User: The target is a DUF7684 domain-containing protein from Acinetobacter, possibly just one domain of it, and the binder is a 69-residue minibinder.

Target sequence: MDRSKQIKISHYDLLANQAIHLELPQEPYIVVLAIHNNNVTNDWRNQCTDWIVKSEQCYWALAWGHECSIWDDALDYSYLEFCNYGLPEDDDYNFMTTWHEIQTLEDVIEFAESIPVDTLPQQTLYEIVVLNIY

Starting binder: QLNFPFLSAESRAVLEQLAERFAGDGEISAQVARIGERPQFDSQAAKIAELSDDQLIRVIRILGKRKRV

The two are predicted to dock like this:
């Protein structure tokens, strides 16, 4: 059953390998990671994925662009570390990741808009954050 | 037997131990086979080897999912 949802799409730019000065939403959101830079260090990527997971509000991260499968992997490991590799309890923070090798960025954003309601926390406004990483 | 020639011998041994430990569950066994495909598994295998069975099930469920779109 599809519920009526209001979706807000916000676009932000980050410079890879530099300090992050952006605040993530305080309410549930989906992130689209658009990686335009092919020289992102492992340390900065892990800092970025830890930052997203530590918000506890991101319910799906969609990785697109350079080395997107490596970003997907990093997101999974950040989430495992966050949970201390433990079994989820009822009402525990849930986090999904996908990586998108063949789609265009526009296709990935449309994918994010189509994510079924039963996989997201209930709310009247849902934000999709497009982080463009240069 | 799992054939991942790009993994170190130590990491391959961890993966083989997981496959043997969970061989009785076809769904989990399939997910174990996919863990070796993860780019960072070789660097994480030693940590994973120290986990309890309950923790390993969570790792297998997360890392073993196919998430390419």
């Amino acid at each position: 059953m599809d519920r009526s949802k209001q979706i807000k799409i916000s676009h932000y730019d980050l410079l890879a390998n530099q300090a992050i000065h952006l605040e993530l939403p305080q309410e549930p959101y989906i992130v689209v990671l658009a990686i335009h830079n092919n020289n992102v260090t492992n340390d900065w990527r892990n800092q970025c994925t830890d930052w997203i997971v530590k918000s506890e509000q991101c319910y799906w991260a969609l990785a697109w662009g350079h080395e997107c499968s490596i970003w997907d992997d990093a997101l999974d490991y950040s989430y495992l570390e966050f949970c201390n590799y433990g079994l989820p309890e009822d009402d525990d923070y849930n986090f999904m990741t996908t990586w998108h090798e063949i789609q265009t960025l526009e296709d990935v954003i449309e994918f994010a808009e189509s994510i079924p309601v039963d996989t997201l926390p209930q709310q009247t406004l849902y934000e999709i954050v497009v982080l463009n990483i240069y | 037997q799992l054939n991942f020639p790009f993994l170190s011998a130590e990491s391959r041994a961890v993966l083989e131990q997981l496959a043997e430990r969970f061989a009785g569950d076809g769904e989990i066994s399939a997910q174990v086979a996919r863990i070796g495909e993860r780019p960072q598994f070789d660097s994480q295998a030693a940590k994973i080897a120290e986990l309890s069975d309950d923790q390993l099930i969570r790792v297998i469920r997360i890392l073993g999912k196919r998430k390419r779109v």

What is the site like?

Model: It has a helical stretch where acidic D72, D73 and D76 lie among I70, A74, Y77, Y79 and L80. The target also offers a loop from N84 to P88 and a strand from M96 to H100. All structures and outcomes here are computed, not measured.

User: How does the binder's Q31L mutant fare compared with the starting design?

Model: It is predicted to fare about equally, so the start remains the running best. Position 31 is in helix 2, where neither glutamine nor leucine keeps in contact with the target.

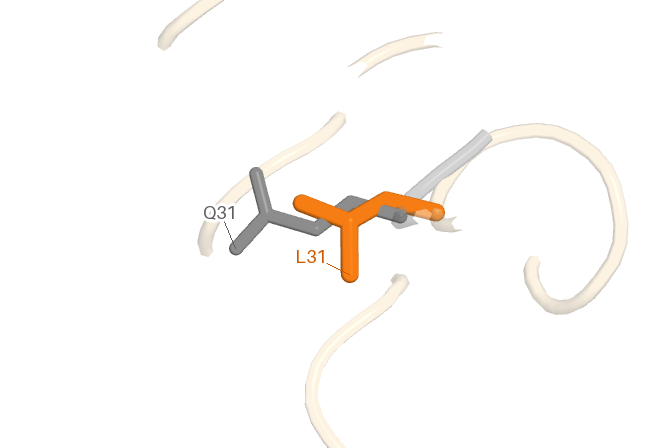
Q31L is shown with the old side chain gray and the new one orange; target residues, blue in close-ups, are too distant to appear here. Only one of the repeated predictions is pictured each time, with dashes for its possible hydrogen bonds; only those that persist from model to model count as bonds in the text.

User: With Q44W, would you call the result a stronger or weaker binder?

Model: Neither; predicted binding is comparable, and Q44 stays. This helix 3 glutamine rests against the target's Y77. Tryptophan also reaches target E81, but binder Q40 loses its contact with Y77, so gain and loss may cancel.

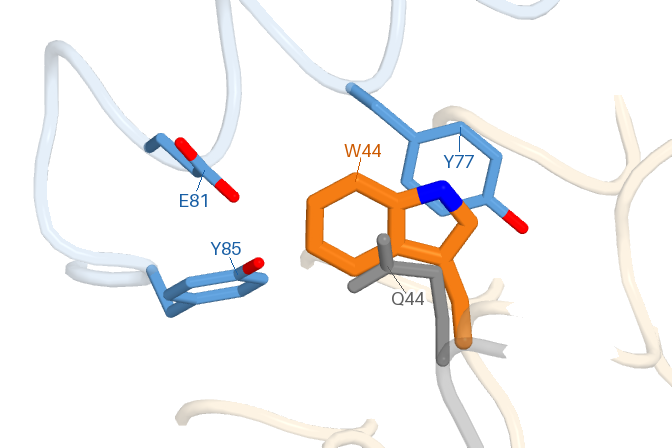
Q44W is shown with target Y77, E81 and Y85.

User: Would you expect D54H with L63F to loosen the binder's hold?

Model: Yes, the predicted hold loosens, and neither is kept. In helix 4, D54 originally meets target L87, while L63 lies against target Y77 and L80. The mutant cannot be placed reliably on the target, so its contacts cannot tell us which substitution is responsible.

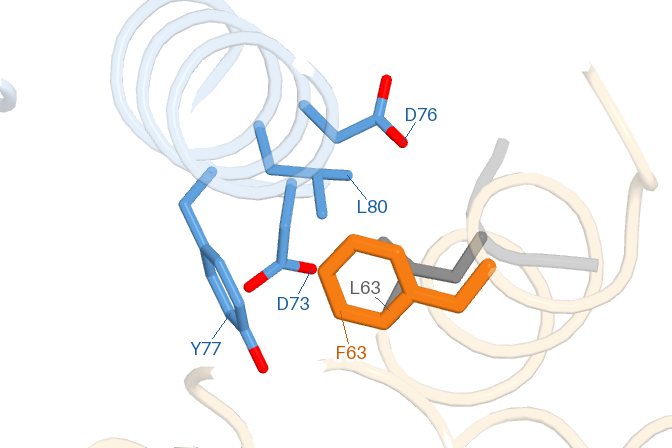
L63F is shown with target D73, D76, Y77 and L80.

User: Classify the effect of Q40L with K65E on affinity: enhancing, neutral or detrimental?

Model: Enhancing, by prediction, and this mutant becomes the running best. At loop position 40, leucine gives up glutamine's side-chain hydrogen bond to target D73 but keeps the backbone one. It still lies against D73 and Y77 and now reaches target I70 and A74 as well. Elsewhere, binder R38 loses its packing against target D76, and binder K67 its salt bridge to D72.

Loop residue 65 only grazes target M96 either way. Burying more nonpolar surface at position 40 is therefore the likelier explanation, though the pair does not separate the effects.

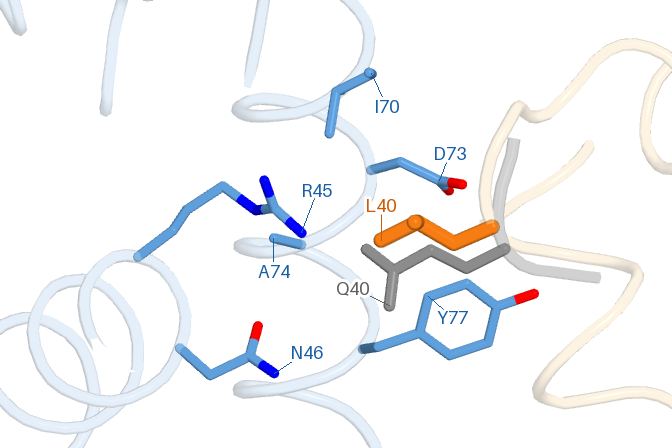
Q40L is shown with target R45, N46, I70, D73, A74 and Y77.

User: Does the binder bind better with F41A and L63H?

Model: No, it is predicted to bind far worse, and both are dropped. F41 in helix 3 only brushes target D73 and Y77, while L63 sits against Y77 and L80. The mutant has no dependable modelled placement. Losing the ring may undermine the binder's own packing, and polar histidine may suit that nonpolar patch poorly.

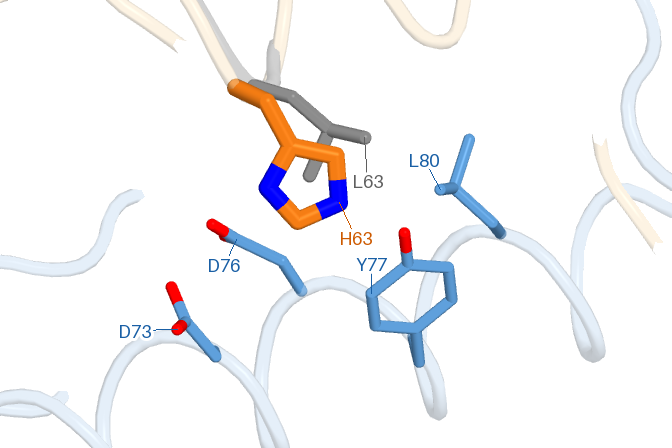
L63H is shown with target D73, D76, Y77 and L80.

User: How does I62V fare against the running best?

Model: About equally in the predictions, so I62 stays. In helix 4, isoleucine touches target D76, Y79 and L80, and the shorter valine no longer reaches Y79. New contacts from binder R58 to target Y85 and from binder K67 to target W99 may compensate.

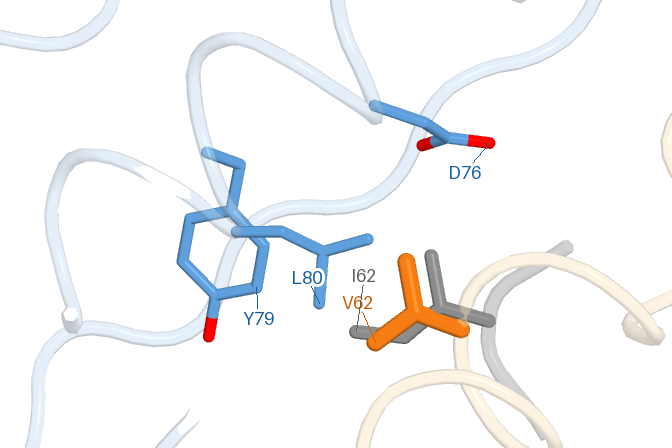
I62V is shown with target D76, Y79 and L80.

User: Would L40G make a stronger or weaker binder?

Model: A far weaker one, as modelled, so L40 stays. Glycine only skims target D73 and Y77, losing I70, A74 and the backbone hydrogen bond to D73. Neighbouring binder P39 also comes off I70. This suggests that leucine both covers the patch and steadies the loop.

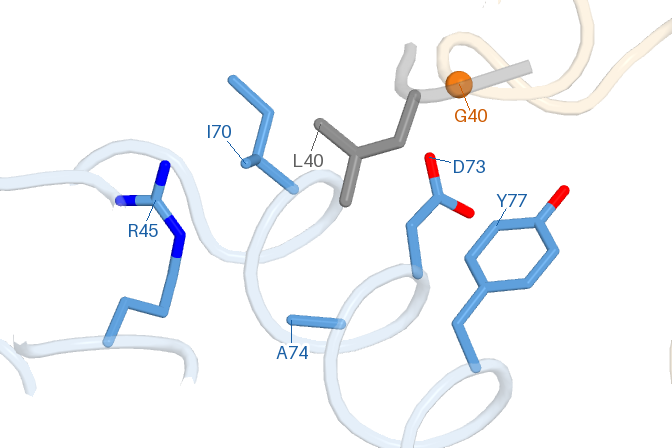
L40G is shown with target R45, I70, D73, A74 and Y77.

User: Would you expect F41L with Q55M to loosen the hold?

Model: Yes, it is predicted to loosen greatly, and the pair is discarded. In helix 4, methionine keeps glutamine's contact with target Y85 and adds G86 and L87. However, residue 41 loses its faint touch on the target, binder P39 leaves target I70 and D73, and binder L40 leaves I70. F41 may brace that loop, although neither substitution is tested alone.

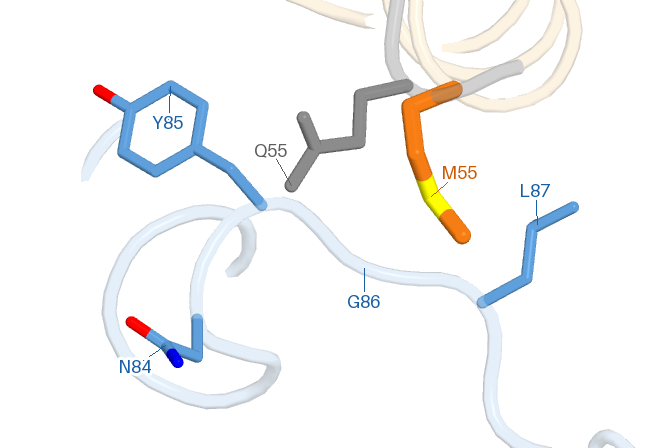
Q55M is shown with target N84, Y85, G86 and L87.

User: Is S11A with Q44N enhancing, neutral or detrimental for affinity?

Model: The computed effect is enhancing, and both join the running best. Residue 11 in helix 1 has no lasting target contact before or after, and asparagine at 44 meets target Y77 as glutamine does. The contacts do not explain the gain, though alanine generally favors a helix more than serine does.

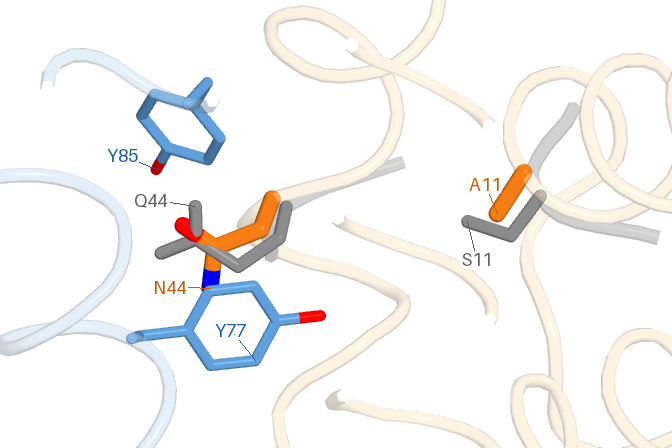
Q44N and S11A are shown with target Y77 and Y85.

User: Does the binder bind the target better with V32I?

Model: No, predicted binding is about the same, and V32 stays. Neither of these similar branched side chains engages the target from helix 2.

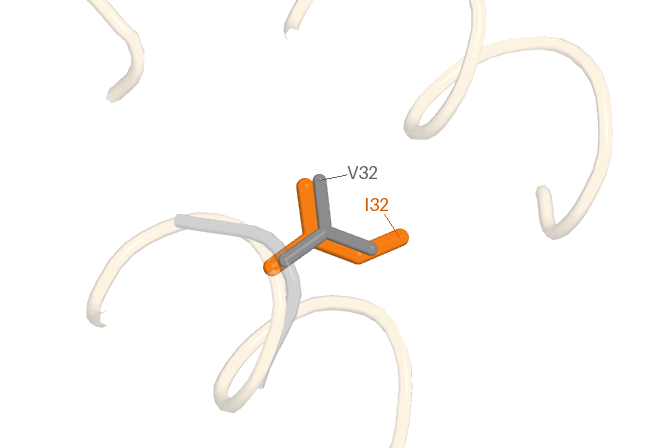
V32I is shown with no target residue near enough to draw.

User: How does the mutant with A9P and R66D fare against the running best?

Model: It is predicted to fare better, and both are carried forward. Neither position 9 in helix 1 nor loop position 66 holds a steady target contact, with the old or the new side chain, so the contacts leave this improvement unexplained.

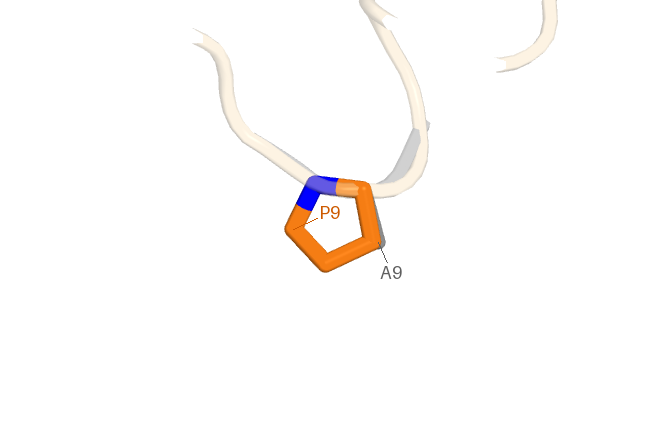
A9P is shown with no target residue in range.

User: If K47I and L63F are made together, is the binder stronger or weaker?

Model: Weaker, by prediction, so neither is kept. Residue 47 in helix 3 leans on target Y85 either way. L63 by now touches target D76, Y77 and L80, and phenylalanine adds D73. Binder K67 trades packing against target D72 for a salt bridge, but binder R38 loses its bridge to D76 and binder I62 loses Y79. The larger ring may displace its neighbours, though K47I could also contribute.

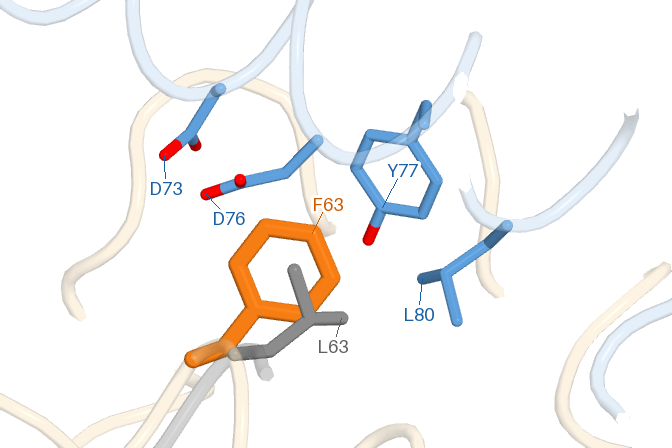
L63F is shown with target D73, D76, Y77 and L80.

User: Would you expect L56R to loosen the hold?

Model: No, the predicted hold tightens, making this the running best. Neither leucine nor arginine at this helix 4 position stays in contact with the target, so the effect is probably indirect. Binder R38 gains a hydrogen bond to the backbone of target S69 and loses its salt bridge to D76. Binder K67 turns its packing against target D72 into a salt bridge, and binder L63 exchanges target L80 for D73. Extra positive charge may also suit this acidic site.

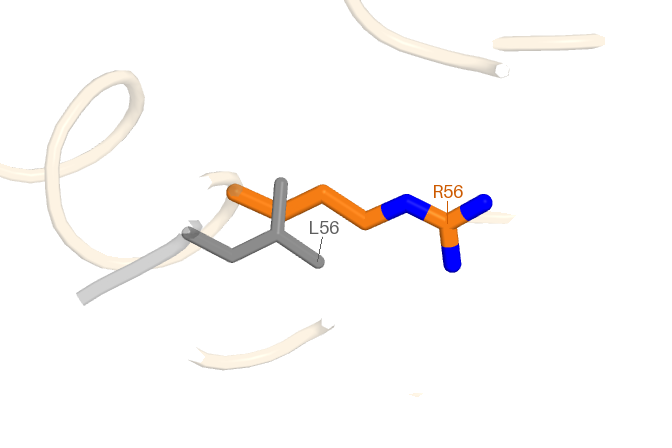
L56R is shown with no target residue close enough to appear.

User: How would you classify the effect of R38N with R58F on affinity?

Model: Detrimental, as computed, so both arginines stay. Loop residue R38 bonds to the backbone of target S69 and forms a salt bridge with D73, whereas asparagine only touches and hydrogen-bonds to D73. Binder P39 also leaves D73, and L40 loses its backbone bond to it.

In helix 4, F58 spreads over target L80, C83 and Y85 through P88, but forfeits arginine's hydrogen bonds to Y79 and the G86 backbone. The wider packing apparently fails to repay the pair's polar losses.

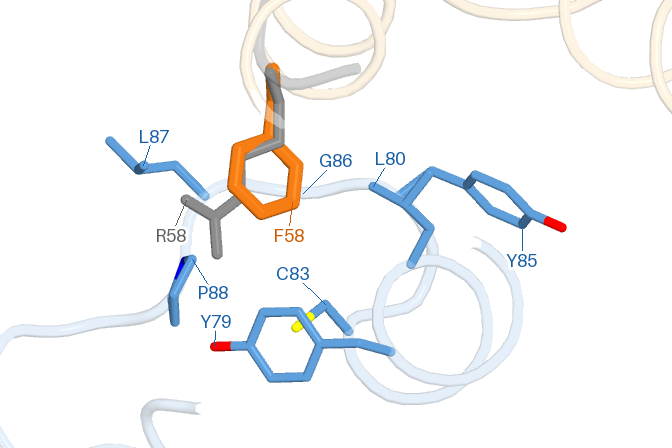
R58F is shown with target Y79, L80, C83, Y85, G86, L87 and P88.

User: Does the binder bind better with L40F?

Model: No, it is expected to bind far worse, and leucine stays. Phenylalanine still meets target D73, A74 and Y77 but loses I70 and the backbone bond to D73, while binder R38 lets go of target S69. New salt bridges from binder R38 and K47 to target D76 and E81, respectively, do not rescue it. Shape seems to matter here as well as hydrophobicity.

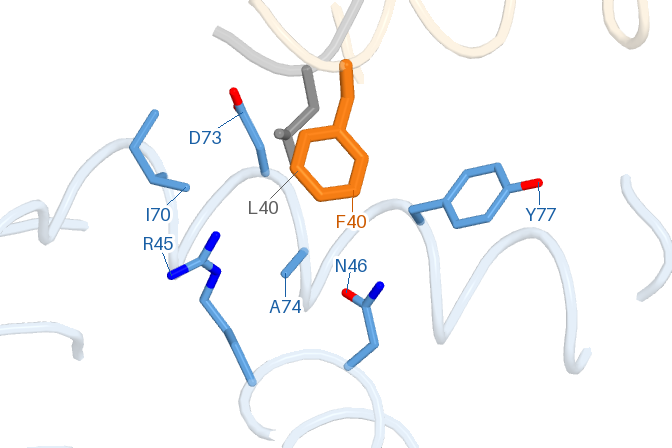
L40F is shown with target R45, N46, I70, D73, A74 and Y77.

User: How does R38N with K67T fare compared with the running best?

Model: It fares worse in the predictions and is set aside. K67, in the binder's tail, forms salt bridges with target D72 and D76 and lies along M96 to T98. Threonine keeps the backbone pairing with target W99 and hydrogen-bonds to D72 and the T97 backbone, but has no charge. N38 again gives up target S69 and the D73 salt bridge. Lost charge pairing is a plausible cause, with each substitution's share unknown.

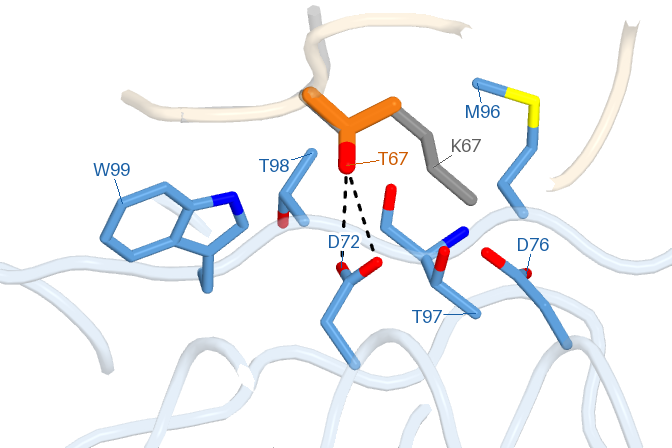
K67T is shown with target D72, D76, M96, T97, T98 and W99.

User: Would L40N with V59F give a stronger or weaker binder?

Model: A far weaker one is predicted, and neither is retained. N40 hydrogen-bonds to target D73 through both backbone and side chain, yet loses I70 and A74. In helix 4, F59 keeps valine's contact with target L80 but swaps Y85 for Y77, and binder Q55 loses a hydrogen bond to the backbone of target N84. Either substitution could contribute.

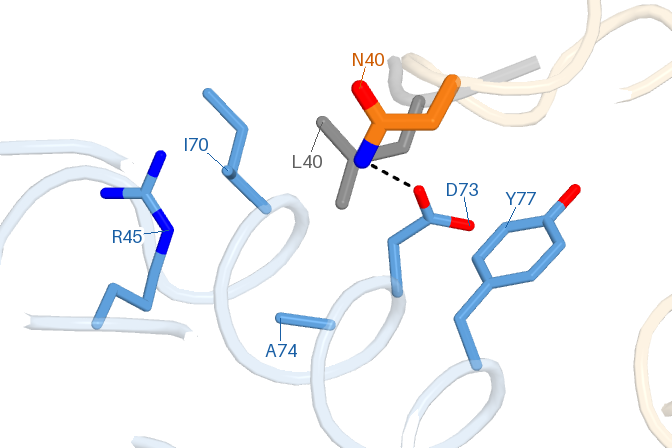
L40N is shown with target R45, I70, D73, A74 and Y77.

User: Would you expect L40S to loosen the hold?

Model: Yes, the modelled hold loosens, so L40 stays. Serine hydrogen-bonds to target D73 and touches Y77, but loses I70, A74 and the backbone bond. Binder R38 and P39 also lose target S69 and D73, respectively. A small polar side chain seems unable to replace leucine's nonpolar fit.

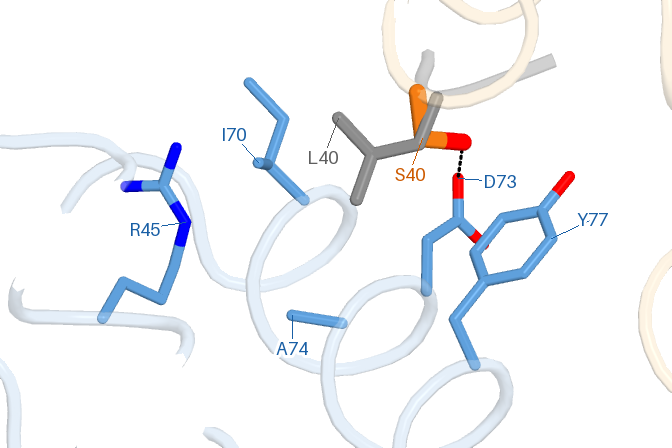
L40S is shown with target R45, I70, D73, A74 and Y77.

User: Which design is best overall?

Model: The one carrying A9P, S11A, Q40L, Q44N, L56R, K65E and R66D. It is predicted to bind far better than the start, with a confidently modelled interface.

Final sequence: QLNFPFLSPEARAVLEQLAERFAGDGEISAQVARIGERPLFDSNAAKIAELSDDQRIRVIRILGEDKRV

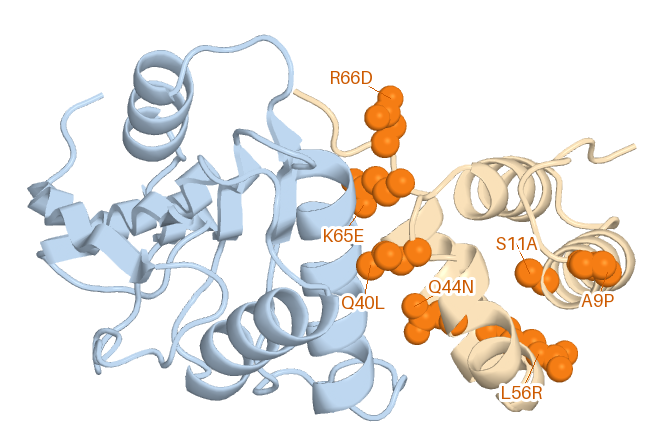
The final complex is shown with the target pale blue, the binder pale orange and the side chains that differ from the start as orange spheres.

User: What does this target want from a binder?

Model: The predictions favor leucine at binder position 40, fitted against target I70, A74 and Y77 with its backbone bonded to D73. Around it they favor long, basic side chains, although that evidence comes from paired substitutions: R38 for target S69 and D73, K67 for target D72 and D76, and R58 for hydrogen bonds to target Y79 and G86.

The binder's aliphatic V59, I62 and L63 cover the target helix around Y77 and L80, while its K47, L51 and Q55 gather around target Y85. In the tail, the backbones of K67 and V69 pair with target W99, and R68 forms a salt bridge with target E101. Positions without direct contact also matter, with arginine favored at 56.

The predictions argue against glycine, small polar residues or phenylalanine at binder position 40. More tentatively, they discourage replacing F41, removing the basic side chains at 38 and 67, or putting rings at 58, 59 and 63, even where a ring touches more of the target.